A phenylalanine on one strand of the target, an ImmA/IrrE family metallo-endopeptidase from Bacillaceae, was a meeting point for distant parts of the starting design, a 70-residue minibinder. Around it lay neighboring strands, short loops and a largely nonpolar patch of helices.

Target sequence: MLYSTIEKIVIDGYKEIKVLSIDDLCIENIAHRMNIELHFTDKKTATTLFPDFTFINIHKYFPSYLKTWAFFHEIGHPVLHAVDQRMAVKTVSDFMEIQANRFALHASMPIHLVRYMDHITPYTLAHMFNVPLWAAERRMLQLESRYLLGQSF

Starting binder sequence: NSNSPFGGVSGKHSSKRLRRQFRKLHKNGTPEEIQQFIDDRAEEDTKDVPLTVDEVKEILTFVSKSVAAE

Computed backbone of the complex, before any changes:
Amino acid sequence: MLYSTIEKIVIDGYKEIKVLSIDDLCIENIAHRMNIELHFTDKKTATTLFPDFTFINIHKYFPSYLKTWAFFHEIGHPVLHAVDQRMAVKTVSDFMEIQANRFALHASMPIHLVRYMDHITPYTLAHMFNVPLWAAERRMLQLESRYLLGQSF
Amino acid sequence: NSNSPFGGVSGKHSSKRLRRQFRKLHKNGTPEEIQQFIDDRAEEDTKDVPLTVDEVKEILTFVSKSVAAE
């Protein structure tokens, strides 16, 4: 299998909005192309899904790499915000967090752009894609697992 | 999210229409008309989100200011 289901979703989504290079991977650019309202305020990070627009707030004092992570986590969570998190059962909420984090790893460090890198380490991933080092470490485990299963980039 | 290219829904959750409304208001309207639009929209939108009217007004104000800064 050349690409997994989540890899295809990410690749096809980025192609649709013309995010084709690492230079295009700025979260403000992505939000603009997705027609999402992305704002940095002193309110806590959250997504509100209005009937006719999406509003994402990210805490304005986050360092740049954490703003990037928060964005991808929030767009990986739209169903959870639509379900109203105040009513969520903890076990369902934990599952939704796992899925949002999995999406964020794939979308912040997408497989079709990682192939441009000559030397892939957690440090080069974190620098190139502007993500926390711990996120790059987790992504590296996914890429290593993909390689060991005989899948290429 | 069905509004996302990553497996999302159609563009009905797209801010394009809202931003167009604010562009028209900033070009042709008064500050009072802009505020009235925000107040009226917030009363309606509060019915569909788990936020207070004042929180929705704040959100719409951020969008309005973003449009004005274009």

All structures and changes in binding described here were predicted by a computational model, and none was observed experimentally. That phenylalanine, target Phe53, touched binder His13, Leu18, Ile59 and Leu60. Every swap was made in the binder, and each design was compared with the working design, the best found up to then, beginning with the starting sequence.

## Design 1: F6Y/L18A/P50A/I59V

Binder Phe6, in helix 1, lay against the target's helical patch, including Ile9, Tyr14, Met34, Ile75 and Phe103. Leu18 touched target Phe53, Ile59 met target Phe50, Phe53 and Phe55, and Pro50 grazed target Arg86. The predicted effect was strongly negative, and no reliable pose emerged. A hydroxyl in a nonpolar patch and smaller side chains on the aromatic strands were both plausible costs, but they could not be separated.

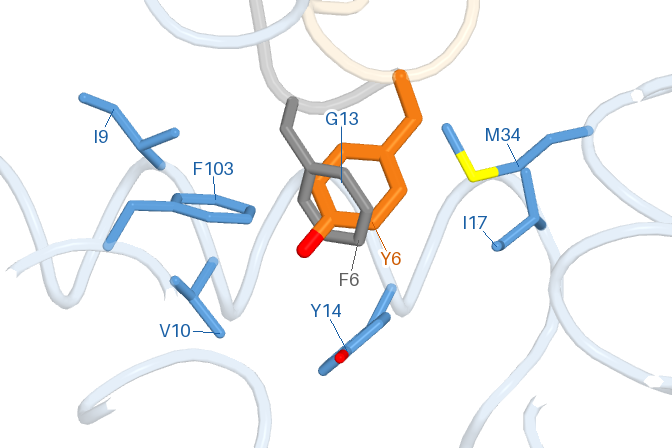
F6Y is shown near target Ile9, Tyr14, Met34 and Phe103, with the old side chain in gray, the new one in orange and target residues in blue. Throughout, dashed lines are the polar contacts of just the one model drawn; only those that persist from model to model count as bonds in the text.

## Design 2: R41Q/E58K

Both original residues formed salt bridges, Arg41 in helix 3 with target Asp52 and Glu58 in helix 4 with target Lys43. The design ranked far lower and could not be placed with confidence. Glutamine lacks the charge to pair with Asp52, and a lysine facing Lys43 may have added repulsion.

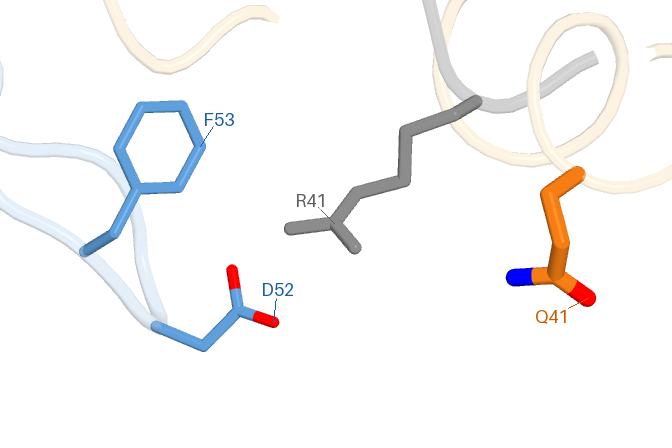
R41Q is overlaid beside target Asp52 and Phe53.

## Design 3: S14A/S15L

Binder Ser14, in a loop, only brushed the target. Ser15, in helix 2, hydrogen-bonded to the backbone of target Asn35 and to target Glu37. Together the swaps had a large negative predicted effect, leaving the binding mode uncertain. Leucine has no hydroxyl to offer this polar spot and may have crowded the close backbone approach, although S14A could also have contributed.

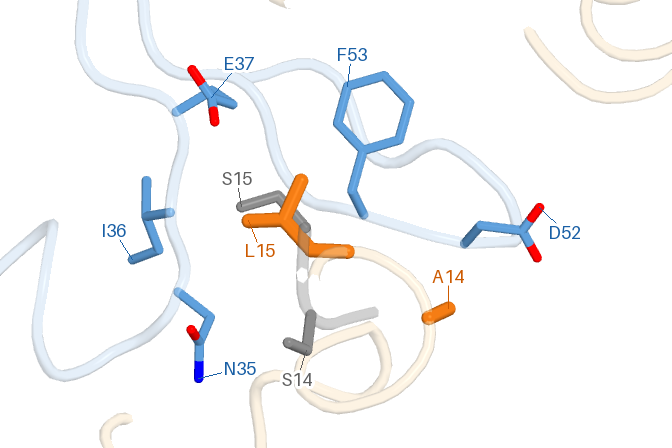
S15L and S14A are shown with target Asn35, Glu37, Asp52 and Phe53.

## Design 4: D48H/E58Y/L60F

Binder Asp48 rested on target Pro51, Glu58 paired with target Lys43, and Leu60 lay against target Phe53. This combination ranked much lower, with no dependable model of the complex. Each swap introduced a ring, so crowding was possible, but none could be singled out.

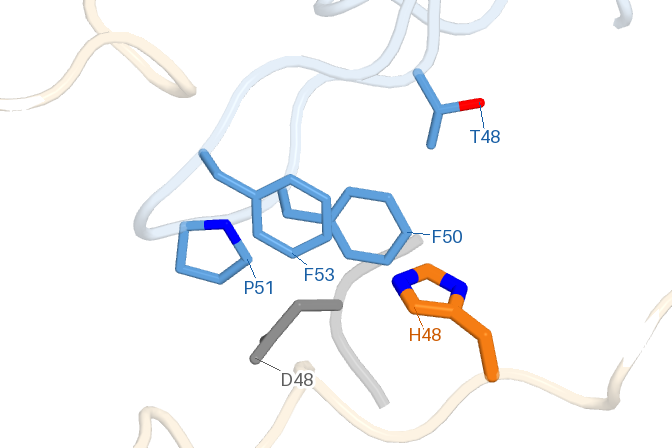
D48H is overlaid near target Phe50, Pro51 and Phe53.

## Design 5: N1I/R17F/I59V

Binder Asn1 and Arg17 had no persistent contact with the target, whereas Ile59, in helix 4, sat on target Phe50, Phe53 and Phe55. The predicted effect was sharply negative, and the pose was unresolved. I59V, shared with design 1, may have loosened the fit against these rings by removing a carbon. The other swaps could instead have disturbed the binder itself.

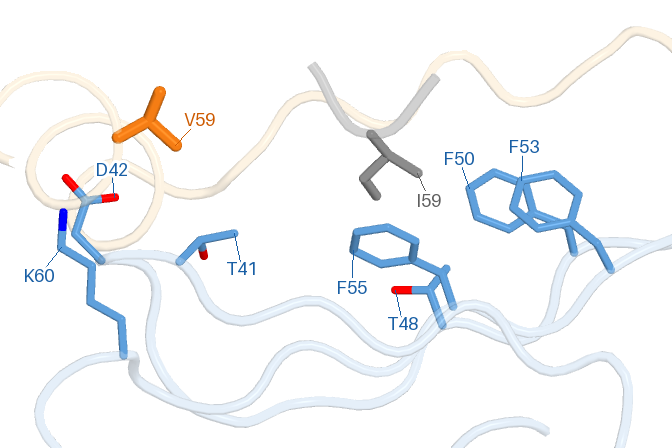
I59V is overlaid among target Phe50, Phe53 and Phe55.

## Design 6: G7N/H13R/F62L

Binder Gly7 made no lasting contact. His13, in a loop, touched target Leu49 and Phe53 and hydrogen-bonded to the backbones of target Phe50 and Thr54. Phe62, in helix 4, covered target His39, Thr41 and Phe55. The design ranked far lower and yielded no trustworthy pose. With changes in separate regions, the contacts did not identify a cause.

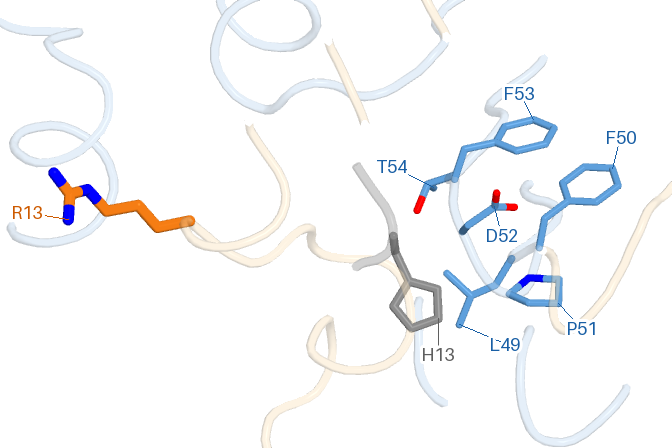
H13R is overlaid beside target Leu49, Phe50, Phe53 and Thr54.

## Design 7: N1F/K12L

Binder Asn1 had no regular partner, and Lys12, in helix 1, only skimmed target Pro51, Asp52 and Phe53. The predicted effect was nevertheless strongly negative, with no clear placement on the target. Removing a positive charge near Asp52 may have mattered, but such faint contacts explained little.

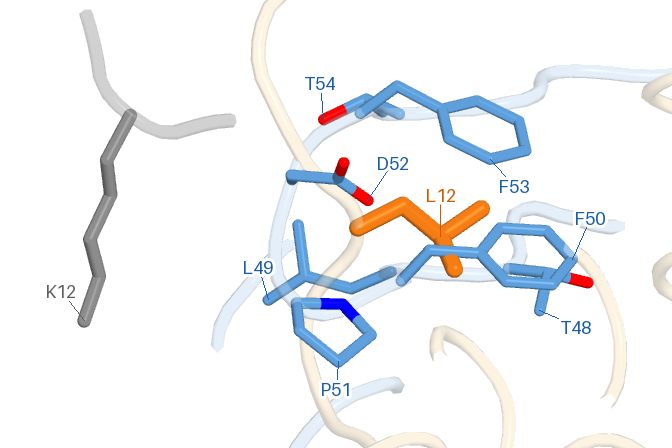
K12L is overlaid near target Pro51, Asp52 and Phe53.

## Design 8: N1L/R41S/E58R

These swaps replaced the binder's unengaged Asn1 and the residues that formed salt bridges with target Asp52 and Lys43. The result ranked far below the working design, and its pose was uncertain. As in design 2, Asp52 was left without its arginine and a positive side chain was introduced where Lys43 had found a partner. Either change could have been responsible.

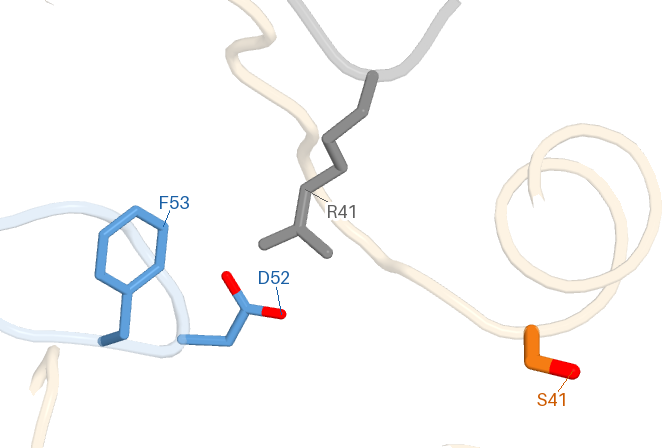
R41S is overlaid beside target Asp52 and Phe53.

## Design 9: H13N/F62L

Binder His13 lay along the target strands bearing Leu49 and Phe53, and Phe62 rested on target His39, Thr41 and Phe55. A large negative effect was predicted, without a convincing pose. Asparagine may have been too short to cover Leu49 and Phe53, although its part could not be distinguished from that of F62L.

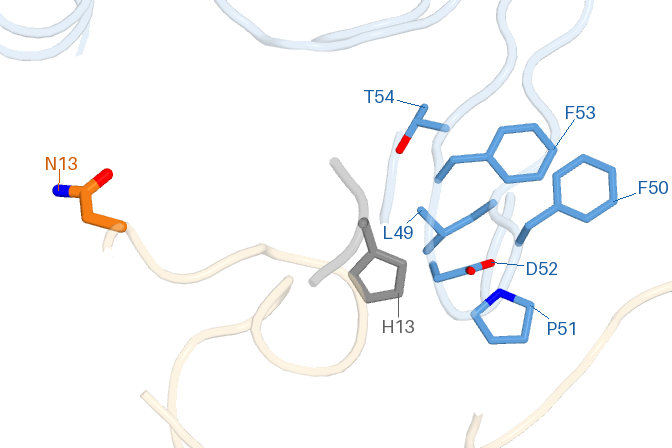
H13N is overlaid with target Leu49, Phe50, Phe53 and Thr54.

## Design 10: S4A/P5E/R19M/D48E

Binder Ser4 grazed target Met34, and Pro5 lay on target Gly13, Glu16, Ile17 and Met34. Arg19 formed a salt bridge with target Glu37, and Asp48 touched target Pro51. The design ranked much lower, and no binding mode could be assigned. Electrostatics offered one possible reason, since P5E brought a negative charge toward Glu16 while R19M removed the countercharge for Glu37.

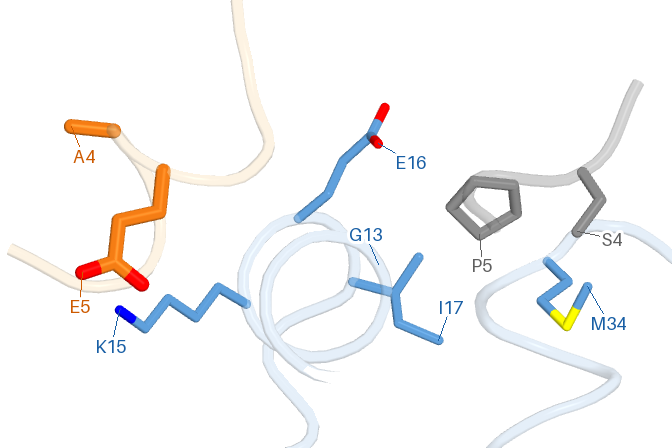
P5E and S4A are overlaid near target Gly13, Glu16, Ile17 and Met34.

## Design 11: K16A/F62Y

Binder Lys16, in helix 2, leaned on target Asn35, and Phe62 lay over target His39, Thr41 and Phe55. The predicted effect was markedly negative, and the complex was poorly defined. Alanine probably could not reach Asn35, and the tyrosine hydroxyl may have been unwelcome at a position used for packing.

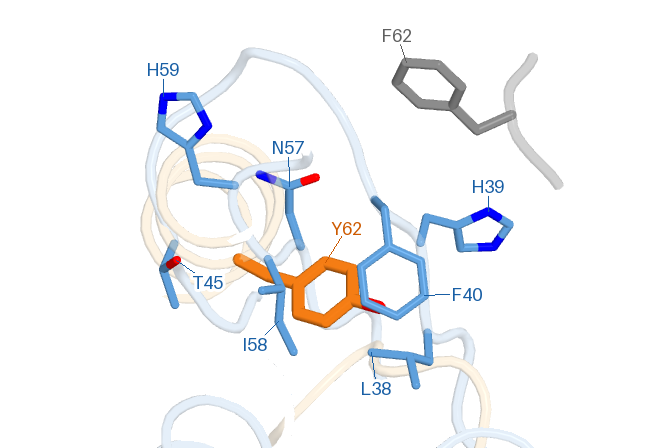
F62Y is overlaid near target Leu38, His39 and Phe40.

## Design 12: S14D/P50E

Both original residues sat in binder loops at the edge of the interface, Ser14 near target Asn35, Asp52 and Phe53, and Pro50 near target Arg86. The pair ranked far lower and gave no reliable pose. Repulsion from Asp52 or a looser loop without proline was conceivable, but the slight original contacts left the cause open.

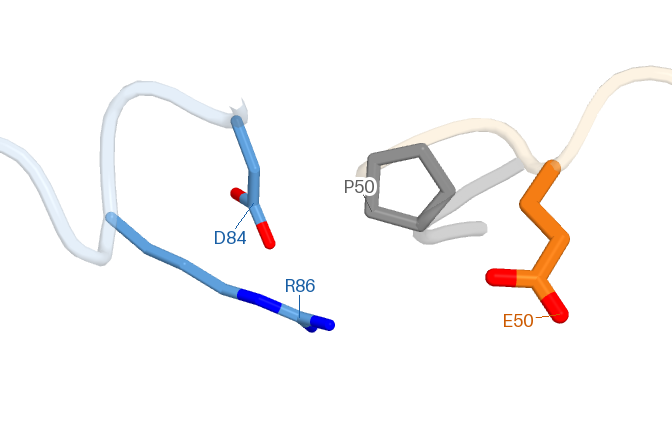
P50E is overlaid near target Asp84 and Arg86.

## Design 13: F6L/H13R/D45Y/E58S

Binder Phe6 occupied the helical patch, His13 ran alongside target Leu49 and Phe53, and Glu58 paired with target Lys43. Asp45, in helix 3, touched target Phe50 but lay close to the like charge of target Asp52. The predicted effect was positive, and this became the working design.

Tyr45 spread across target Phe50, Pro51, Asp52 and Phe53 and hydrogen-bonded to Asp52. Replacing a repulsive charge with a ring and a hydrogen-bond donor was the most plausible gain, though it was not tested alone. Arg13 preserved the histidine's contacts, suggesting that arginine by itself did not explain design 6. Leu6 retained target Gly13, Tyr14 and Met34 and added Val79, but gave up Ile9, Val10, Ile75 and Phe103. Nearby, binder Pro5 moved from target Gly13, Glu16 and Ile17 to Ile9. Ser58 made no lasting contact, so the Lys43 salt bridge was dispensable in this setting.

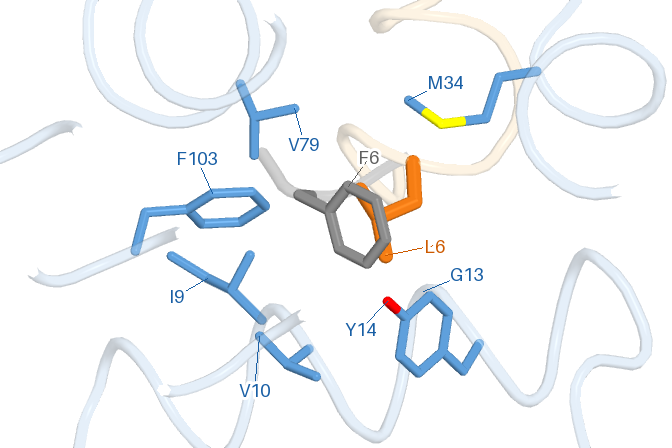
F6L is shown among target Gly13, Tyr14, Met34, Val79 and Phe103.

## Design 14: S4H/F62H

In the working design, binder Ser4 hydrogen-bonded to target Glu16 and the backbone of target Gly13, while Phe62 still covered target His39, Thr41 and Phe55. The new design ranked far lower, with its placement in doubt. Histidine may have been too bulky to reproduce the serine's bonds, or too polar for the packing at position 62.

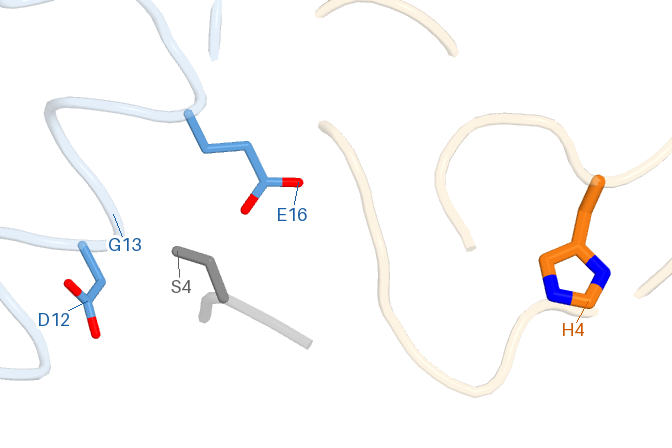
S4H is overlaid beside target Asp12, Gly13 and Glu16.

## Design 15: G7T/S10Y/V56I

In helix 1, binder Gly7 only brushed target Glu16 and Ile17, and Ser10 had no steady partner. Val56, in helix 4, touched target Phe50. The design ranked higher, and all three swaps were carried forward.

Tyr10 reached target Met34, Ile36, Thr54, Ile75 and Pro78 and hydrogen-bonded to the Ile75 backbone. Thr7 settled against target Gly13 and Glu16, forming a hydrogen bond with the latter, and Ile56 stayed on Phe50. Binder Ser4 also gained hydrogen bonds involving target Ile9 and Glu16. The likely benefit was that helix 1 now filled unused nonpolar surface while satisfying nearby polar groups, although the share of each swap was unknown.

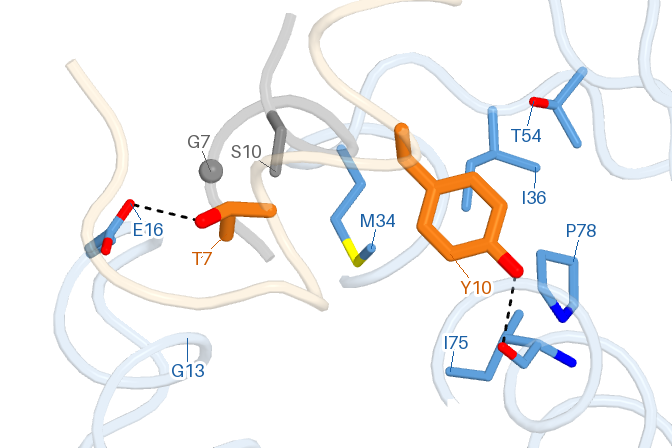
S10Y and G7T are shown with target Glu16, Met34, Ile36, Ile75 and Pro78.

## Design 16: V9R/F62L

Binder Val9, in helix 1, touched target Pro78, and Phe62 lay on target His39, Thr41 and Phe55. A positive effect was predicted, making this the new working design. Arg9 and Leu62 kept the same partners as the residues they replaced, while binder Ser4 lost its newest hydrogen bonds and a contact with target Asp12. These contacts did not explain the gain. F62L had also appeared in designs 6 and 9, so its effect seemed to depend on the surrounding sequence.

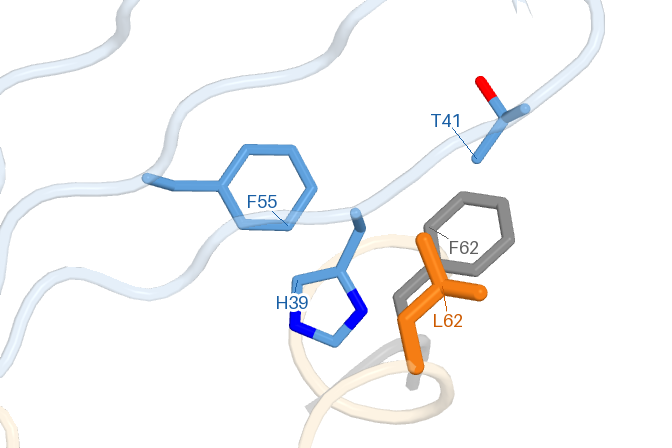
F62L is shown against target His39, Thr41 and Phe55.

## Design 17: P50S/L62R

Binder Pro50 had no persistent target contact at this stage, and Leu62 rested on target His39, Thr41 and Phe55. The design ranked much lower and had no well-defined pose. A charged side chain probably suited this packing position poorly, in keeping with the tyrosine and histidine variants. However, every design that replaced Pro50 also ranked far lower, so a change in that loop remained an alternative explanation.

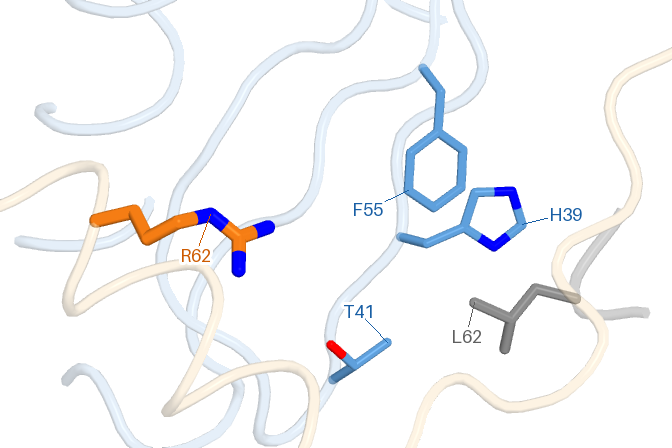
L62R is overlaid against target His39, Thr41 and Phe55.

## What the predictions favored

Design 16 was the best overall. It carried F6L/G7T/V9R/S10Y/H13R/D45Y/V56I/E58S/F62L, ranked far higher than the starting design and had a confidently predicted interface.

Final binder sequence: NSNSPLTGRYGKRSSKRLRRQFRKLHKNGTPEEIQQFIDDRAEEYTKDVPLTVDEIKSILTLVSKSVAAE

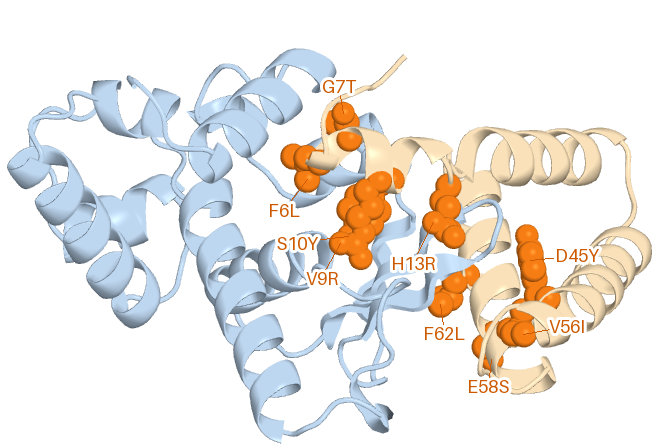
The final complex is shown with the target in pale blue, the binder in pale orange and side chains that differ from the start as orange spheres.

The predictions favored nonpolar coverage of two target surfaces. On the strands, binder Leu18, Val49, Ile56, Ile59, Leu60 and Leu62 covered target Phe50, Phe53 and Phe55, while Arg13 lay along Leu49 and Phe53 and bonded to the strand backbone. On the helical patch, binder Leu6 met target Tyr14, Met34 and Phe103, and Tyr10 reached Met34, Ile36 and Ile75. Tyrosine was favored at binder positions 10 and 45, where it could both pack and form a hydrogen bond.

Around these surfaces, the favored designs supplied donors and positive charges to the target's acidic residues. Binder Ser2, Ser4 and Thr7 engaged target Glu16, Ser15 and Arg19 engaged target Glu37, and Arg41 and Tyr45 engaged target Asp52. Ser15 also held the backbone of target Asn35.

The predictions argued against negative charges near those acids, loss of Arg41, a positive charge at binder position 58, a smaller residue at 59, bulk at 15 and polar groups at 6 or 62. Because every swap was tested alongside others, these preferences remained inferences from the modelled complexes.